The starting design was a helical minibinder of 92 residues, set against an HTH MerR-type domain-containing protein from Oscillatoriaceae. The target sequence may represent just one domain of that protein.

Target: MVCTEIDYYSIEKVAEMLGVSERTLRRYAAILQKKLGREFDRKKGEPGYTPDAIAALKKFCELRKCKMPIERCAEYLRVNGF

Starting design: SAEAQREFDRLFREAVRLFDRAKDAIRELRGGNREIRGEVLRLGREMLRHAREVRDNAERGRLQEPIREMAREFVRKAEKLLRRAEEAAAAA

In silico complex, binder last:
Amino acid sequence: MVCTEIDYYSIEKVAEMLGVSERTLRRYAAILQKKLGREFDRKKGEPGYTPDAIAALKKFCELRKCKMPIERCAEYLRVNGF
Amino acid sequence: SAEAQREFDRLFREAVRLFDRAKDAIRELRGGNREIRGEVLRLGREMLRHAREVRDNAERGRLQEPIREMAREFVRKAEKLLRRAEEAAAAA
């Protein structure tokens, strides 16, 4: 059985994992949701991220730490199949 | 350096525009528009040249490793897209 019962990680935990503030993490998630055309949150108003969303946010944060402009980070993820 | 990253950013934006145009052209060719077969191949090759320039720029500028790896991955995606263009052209 391929169970997709998804473990959702709290925004607080993900922000700690990625080394960014929760406000910054929410900002990045909103940008990626708009750019990739899909939801990162399970439900609007219920904070939490899927493993796929965390993977995208992780790469986003890595590129941001290199001072890559936010728009370029989002484009990179889009063209590389996130 | 900030100047090197600005140049990389400019080149990457250009390459992404070509990448998107190539994707759209492949979709149109697969949708039955056989008249654009030659253009799809030309655009695919141009897109790959630009993707390679992005990589070369990142390497020459000694940009941080995550950026250089991103550029290498982009070239791999561009190569795959060119193969799709060639397959679509052969099938048309």

The binder met the target mainly through its first and third helices. Along helix 1, Gln5 hydrogen-bonded to the backbone of target Cys66 and Lys67, Phe8 lay against Met68, Phe12 against Tyr76, and Val16 and Phe19 against Val79. Asp9 and Asp20 formed salt bridges with target Arg72 and Arg78, while Arg13 sat close to the like charge of Arg72.

The binder's Gln64, in a loop, joined Pro66 and Ile67 of helix 3 around target Cys66. Farther along that helix, Met70 touched the target's Leu63, Met68 and Tyr76, Glu73 hydrogen-bonded to Tyr76, Phe74 met Val79, and Lys77 met Asn80.

Every structure and outcome described here was computed, and none has been tested in the laboratory. Each step mutated the current lead, meaning the best design up to that point, and was compared with it.

## Step 1: Phe12Lys

Phe12Lys made a far poorer predicted binder. The binder's phenylalanine had rested against target Tyr76, and with lysine there the complex could no longer be placed reliably. Exchanging a nonpolar ring for a flexible, charged chain probably removed important packing, so the starting design remained the lead.

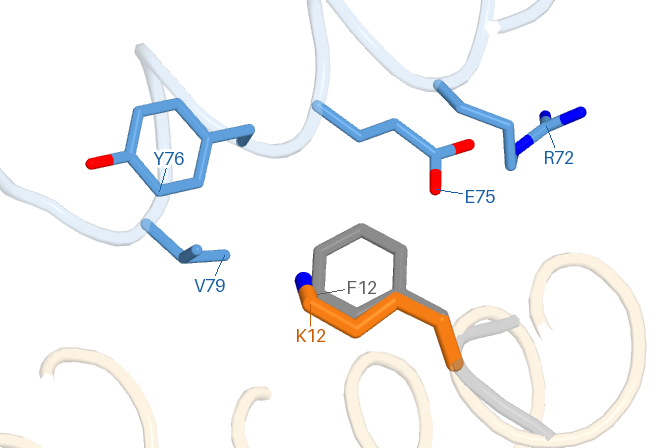
Phe12Lys laid onto the earlier pose, with the old side chain in gray, the new one in orange, and target Arg72, Glu75, Tyr76 and Val79 in blue. Each close-up shows one of several predicted models, with close polar atoms joined by dashes; a bond that most other predictions lack is treated as absent in the text.

## Step 2: Phe12Arg and Gln64Ile

With Phe12Arg and Gln64Ile, predicted affinity fell sharply. The mutations altered the binder residues touching target Tyr76 and Cys66, respectively, and left no dependable binding mode. A positive charge at position 12 could account for this, as with lysine, though the isoleucine's share is unknown. Neither was kept.

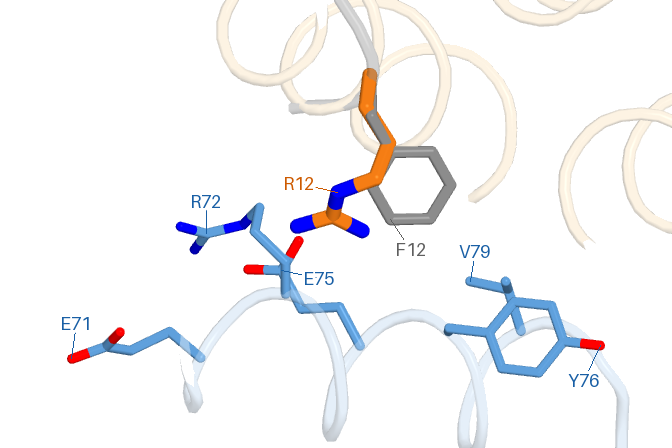
Phe12Arg laid onto the earlier pose, near target Arg72, Glu75, Tyr76 and Val79.

## Step 3: Phe12Leu and Glu73Tyr

The modelled interface deteriorated severely with Phe12Leu and Glu73Tyr. The pair replaced both the ring lying against target Tyr76 and the carboxylate hydrogen-bonded to it, and the binder's position became uncertain. Leucine kept position 12 nonpolar, but that was not enough in this combination, which was discarded.

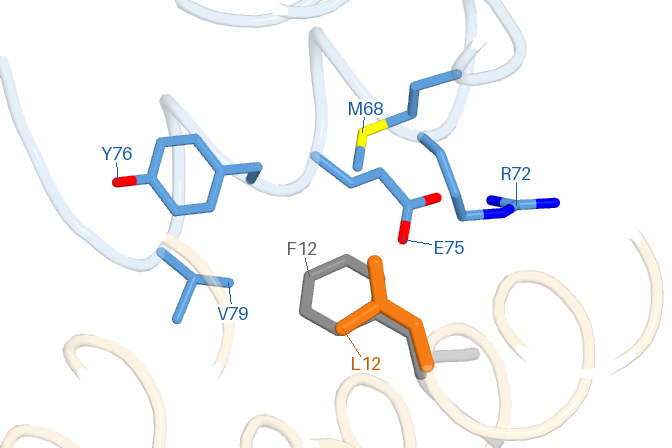
Phe12Leu beside target Met68, Arg72, Glu75, Tyr76 and Val79.

## Step 4: Phe8Ile

Phe8Ile gave a better predicted binder and became the current lead. Phe8 had leaned on target Met68, whereas isoleucine made no consistent contact. Elsewhere, binder Phe12 gained target Glu75, and binder Met70 left Met68, reached Lys59 and formed a backbone hydrogen bond to Asn80. Binder Arg13 also lost its unfavorable approach to target Arg72. The smaller side chain may have let the helices settle into a more comfortable position.

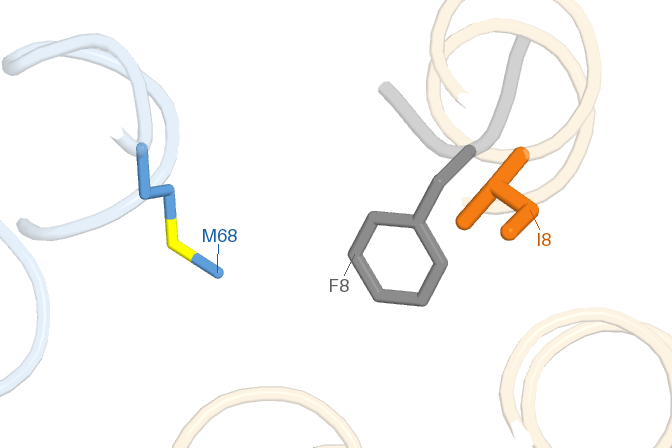
Phe8Ile, shown with target Met68.

## Step 5: Ala22Leu and Glu73Met

Predicted affinity rose with Ala22Leu and Glu73Met, and both were carried forward. Position 22 had no lasting contact with the target before or after. Glu73, in helix 3, by now lay against target Asn80, and methionine did the same. The contacts therefore leave the gain unexplained: an uncharged side chain may suit that edge, or leucine may support the binder's fold.

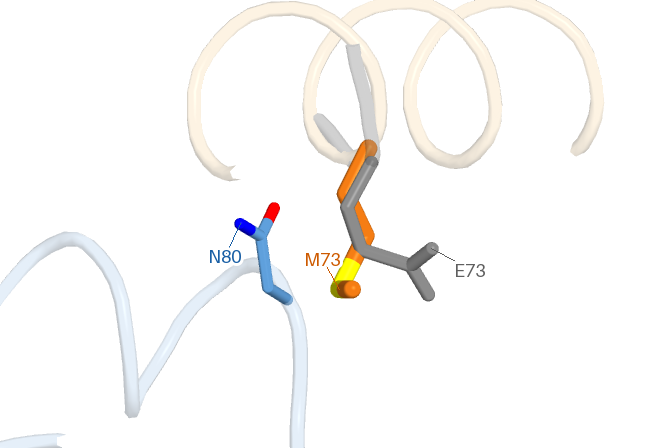
Glu73Met next to target Asn80.

## Step 6: Phe12Val and Met70Val

Together, Phe12Val and Met70Val were predicted to be very harmful. In the current lead, Phe12 covered target Arg72, Glu75 and Tyr76, while Met70 spanned Lys59, Leu63, Tyr76 and Asn80. The variant had no trustworthy placement and was dropped. Valine is short, and its branching is poorly suited to helices, so it probably could not fill the space vacated at one or both sites.

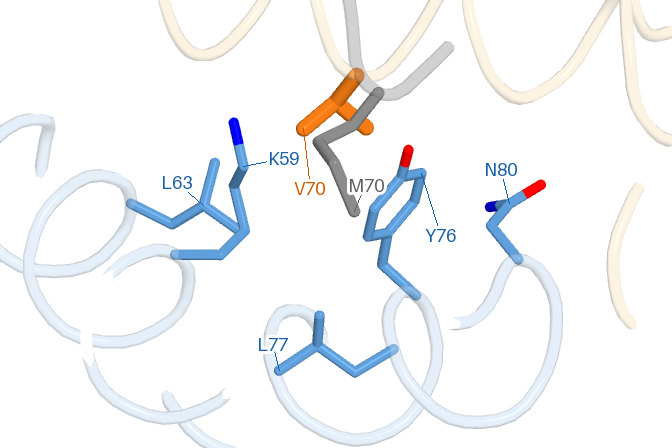
Met70Val among target Lys59, Leu63, Tyr76, Leu77 and Asn80.

## Step 7: Pro66Met and Lys77Ser

Pro66Met with Lys77Ser lowered predicted affinity, leaving the lead unchanged. Methionine extended the proline's contact with target Cys66 to Lys59, Glu62 and Leu63. Lys77 had lain against target Asn80 and hydrogen-bonded to its backbone; serine bonded to Asn80 and the Val79 backbone. Meanwhile, binder Val16 lost its contact with Val79, and Met70 its packing against Asn80. Broader contact at one end of helix 3 may have come at the expense of the fit elsewhere.

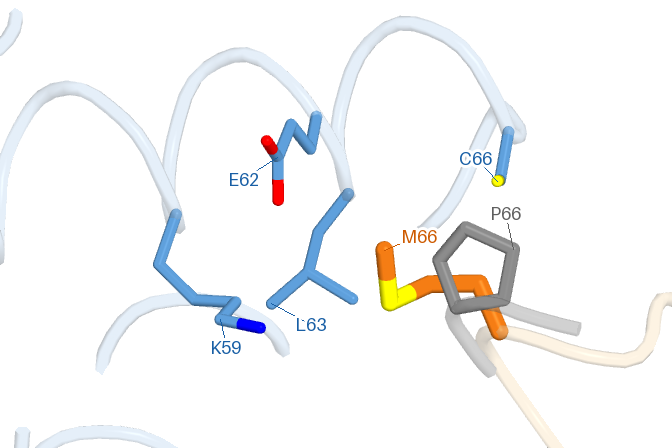
Pro66Met alongside target Lys59, Glu62, Leu63 and Cys66.

## Step 8: Phe12Leu and Ala71Asn

The variant carrying Phe12Leu and Ala71Asn was a poorer predicted binder and was set aside. Leucine still touched target Arg72 and Tyr76 but missed Glu75. Binder Ala71 had only grazed Tyr76, whereas asparagine pressed against it and made a hydrogen bond, and binder Phe74 lost its own contact with that ring. The new polar interaction apparently did not make up for the reduced aromatic packing.

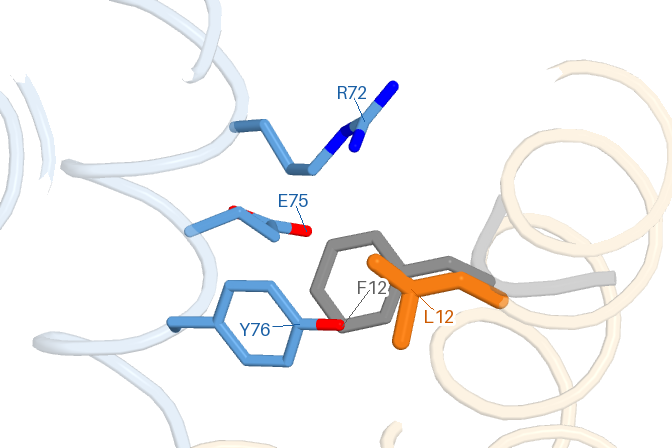
Phe12Leu facing target Arg72, Glu75 and Tyr76.

## Step 9: Glu7Arg

Glu7Arg left predicted affinity essentially unchanged. Neither side chain engaged the target consistently, which probably explains why this helix 1 position tolerated a reversal of charge. The current lead kept its glutamate.

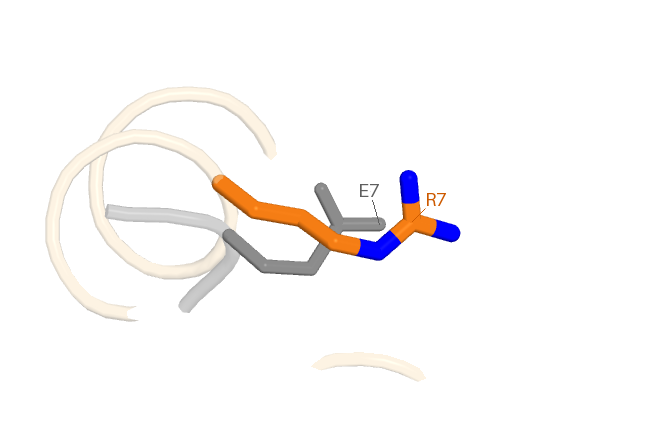
Glu7Arg, with no target residue near enough to be drawn.

## Step 10: Phe12Leu and Gln64Glu

Phe12Leu and Gln64Glu brought a large deterioration in the modelled interface, and neither was retained. Leucine held on to target Tyr76 but lost Arg72 and Glu75, while glutamate touched Cys66 as glutamine had. Binder Arg13 again approached target Arg72, and binder Met70 and Phe74 lost their contact with Lys59 and backbone hydrogen bond to Asn80, respectively. Leucine again covered less than phenylalanine, although the added loop charge may also have mattered.

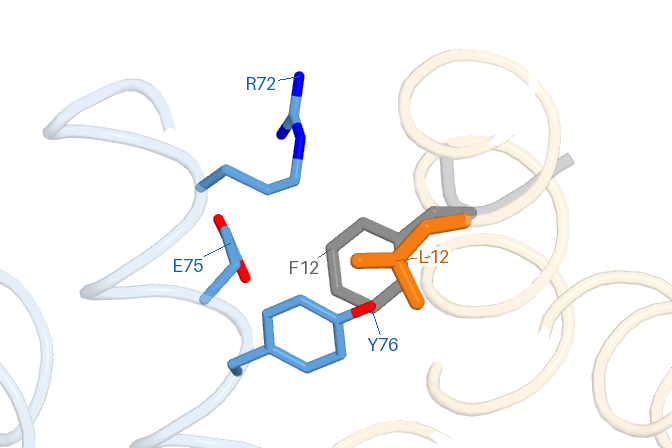
Phe12Leu with target Arg72, Glu75 and Tyr76.

## Step 11: Asp9Tyr and Val16Gln

Predicted affinity dropped steeply with Asp9Tyr and Val16Gln. Tyrosine could not replace the aspartate's salt bridge to target Arg72, and glutamine put a polar group where valine had touched the nonpolar Val79. Either could explain why no convincing complex emerged. The lead stayed as it was.

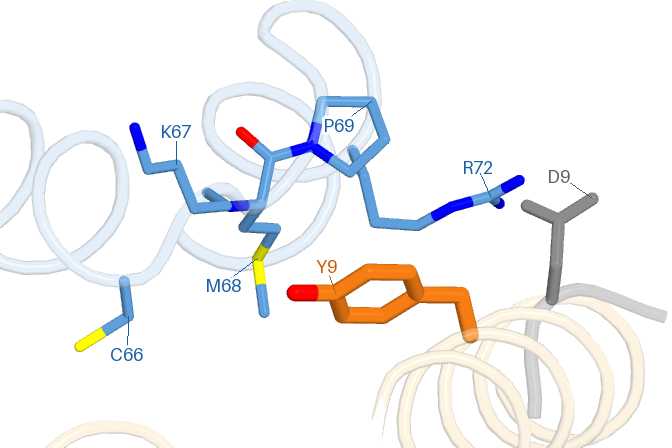
Asp9Tyr near target Cys66, Lys67, Met68, Pro69 and Arg72.

## Step 12: Lys77Asn and Ala78Met

The modelled interface improved with Lys77Asn and Ala78Met, making this variant the current lead. Asparagine hydrogen-bonded to target Asn80, replacing the lysine's packing and its bond to that residue's backbone. Methionine brushed target Val79, with which alanine had made no regular contact. Binder Met70 and Met73 also both reached Phe82, the target's last residue. That added nonpolar packing is a plausible source of the gain, though neither mutation can be credited alone.

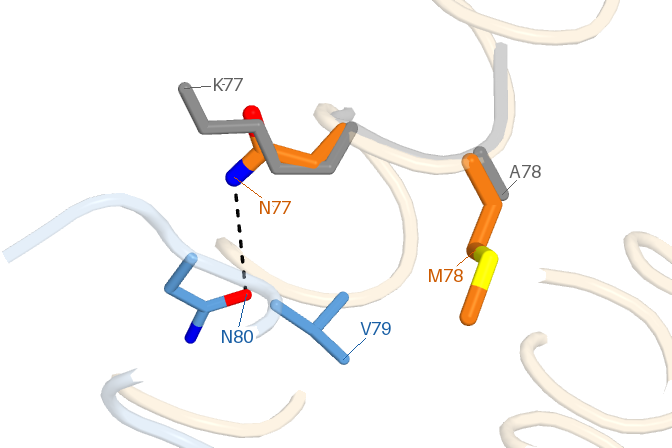
Lys77Asn and Ala78Met beside target Val79 and Asn80.

## Step 13: Ile67Leu and Met73Trp

Combining Ile67Leu with Met73Trp produced a much poorer predicted binder, which was not pursued. Leucine preserved the contacts with target Cys66 and Met68. Tryptophan kept Phe82 but lost Asn80, and binder Met70 gave up both Phe82 and its backbone hydrogen bond to Asn80. The bulky indole may have crowded this corner, although a subtler effect of leucine cannot be excluded.

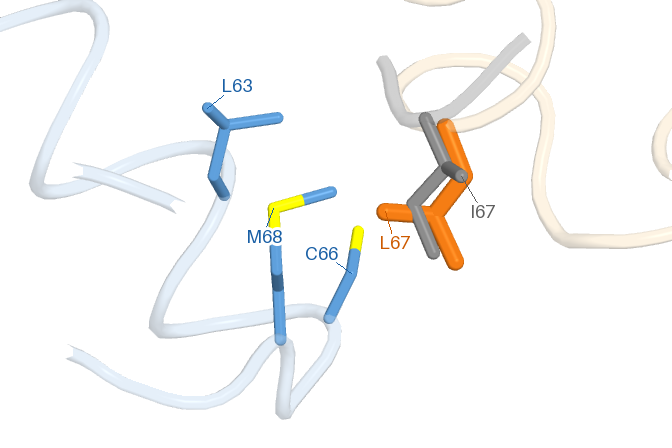
Ile67Leu against target Leu63, Cys66 and Met68.

## Step 14: Phe12Met and Asn77Gln

Phe12Met and Asn77Gln were predicted to be strongly harmful as a pair, and both were dropped. Methionine only skimmed target Met68, Arg72 and Tyr76, in place of the ring's firmer contacts. Glutamine lay against target Val79 and Asn80 and hydrogen-bonded to the latter's backbone. Binder Met70 lost Lys59, Phe82 and its bond to Asn80, while Arg13 returned to target Arg72. The pattern suggests that the whole binder had shifted.

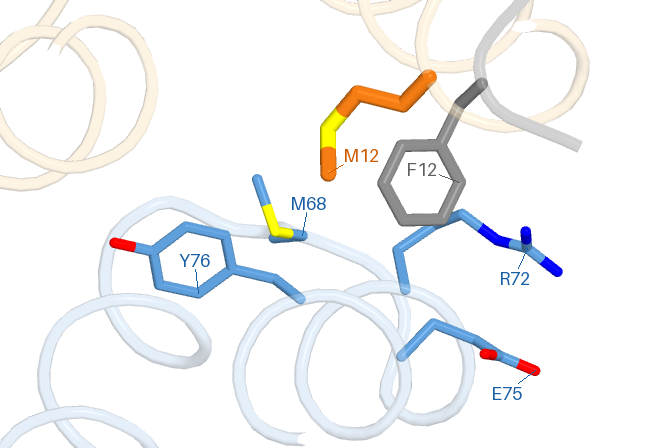
Phe12Met near target Met68, Arg72, Glu75 and Tyr76.

## Step 15: Phe12Tyr

Phe12Tyr caused a large fall in predicted affinity and was not adopted. Tyrosine kept the contacts with target Arg72 and Tyr76 and added a hydrogen bond to the Tyr76 backbone, but lost Glu75. Binder Phe74 and Asn77 gained interactions with Asn80, while Met70 lost Lys59 and Phe82. Since only a hydroxyl had been added, the site seems sensitive to size and polarity even when the aromatic ring is preserved.

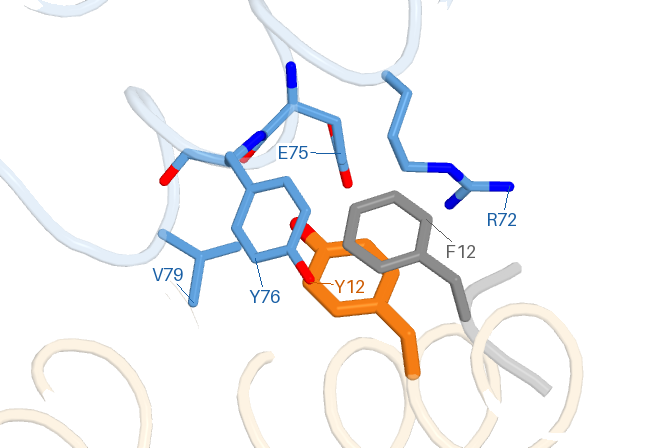
Phe12Tyr among target Arg72, Glu75, Tyr76 and Val79.

## Step 16: Phe12Tyr and Asp20Arg

With Phe12Tyr and Asp20Arg, the modelled interface deteriorated drastically, and no reliable arrangement remained. Tyrosine had already been costly by itself. Arginine also removed the binder's salt bridge to target Arg78 and put a like charge in its place, which may have compounded the problem. The lead was unchanged.

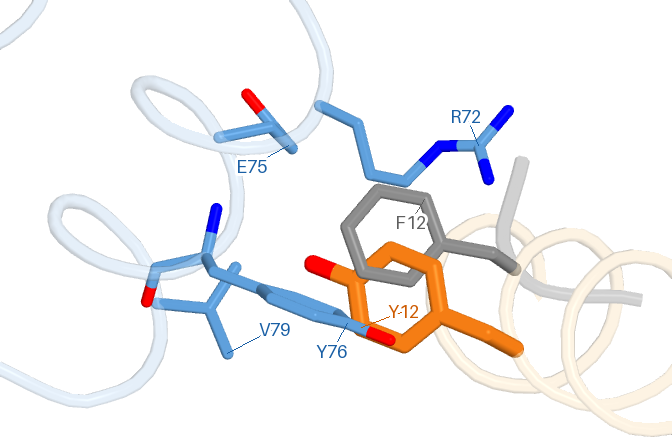
Phe12Tyr in the vicinity of target Arg72, Glu75, Tyr76 and Val79.

## Step 17: Asp20Leu

Asp20Leu yielded a far poorer predicted binder and was rejected. Leucine lay against target Arg78 but could not pair with its charge. Binder Met70 regained Met68 while losing Lys59 and the backbone hydrogen bond to Asn80. A like-charge approach between binder Lys23 and Arg78 disappeared, but this did not compensate, suggesting that the salt bridge helped hold the binder in register.

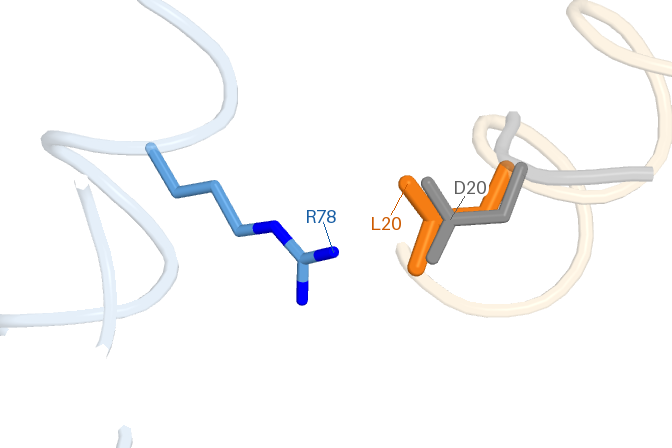
Asp20Leu next to target Arg78.

## The final design and what the target wants

The best design came from step 12 and carried Phe8Ile, Ala22Leu, Glu73Met, Lys77Asn and Ala78Met. It was a far better predicted binder than the starting design, with a confidently modelled interface.

Final design: SAEAQREIDRLFREAVRLFDRLKDAIRELRGGNREIRGEVLRLGREMLRHAREVRDNAERGRLQEPIREMARMFVRNMEKLLRRAEEAAAAA

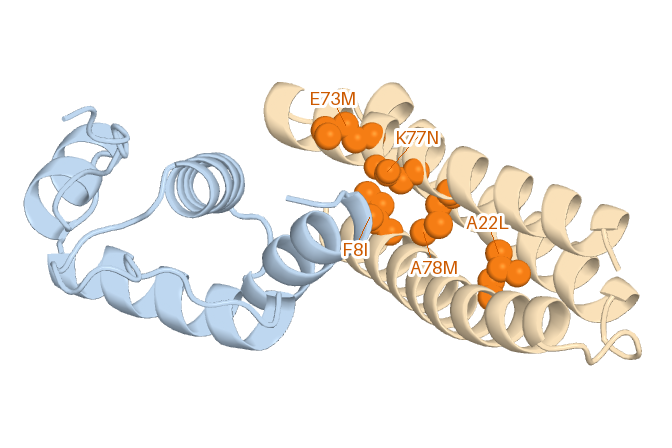
The whole final complex, with the target in pale blue, the binder in pale orange, and side chains that differ from the start as orange spheres.

On helix 1, the predictions favor phenylalanine at position 12, lying across target Arg72, Glu75 and Tyr76. Lysine and tyrosine each did much worse on their own, and every paired replacement also lost ground. They favor acidic residues facing the target's arginines: Asp20 opposite Arg78 and, on less direct evidence, Asp9 opposite Arg72. At position 8, isoleucine was preferred to phenylalanine despite giving up a contact.

On helix 3, the favored surface is largely nonpolar. Pro66 and Ile67 sit against target Cys66, the long, flexible Met70 reaches from Lys59 and Leu63 to Tyr76 and Phe82, Met73 meets Asn80 and Phe82, and Phe74 covers Tyr76 and Val79. Asn77 supplies a hydrogen bond to target Asn80. These preferences are less certain, because the mutations on this helix all came in pairs.

The predictions argue against replacing Phe12 or removing the acidic partners of the arginines and, more tentatively, against shortening Met70 or putting a bulky ring at position 73. They also give no reason to prize a new contact or hydrogen bond that disturbs the packing around target Tyr76, Asn80 and Phe82.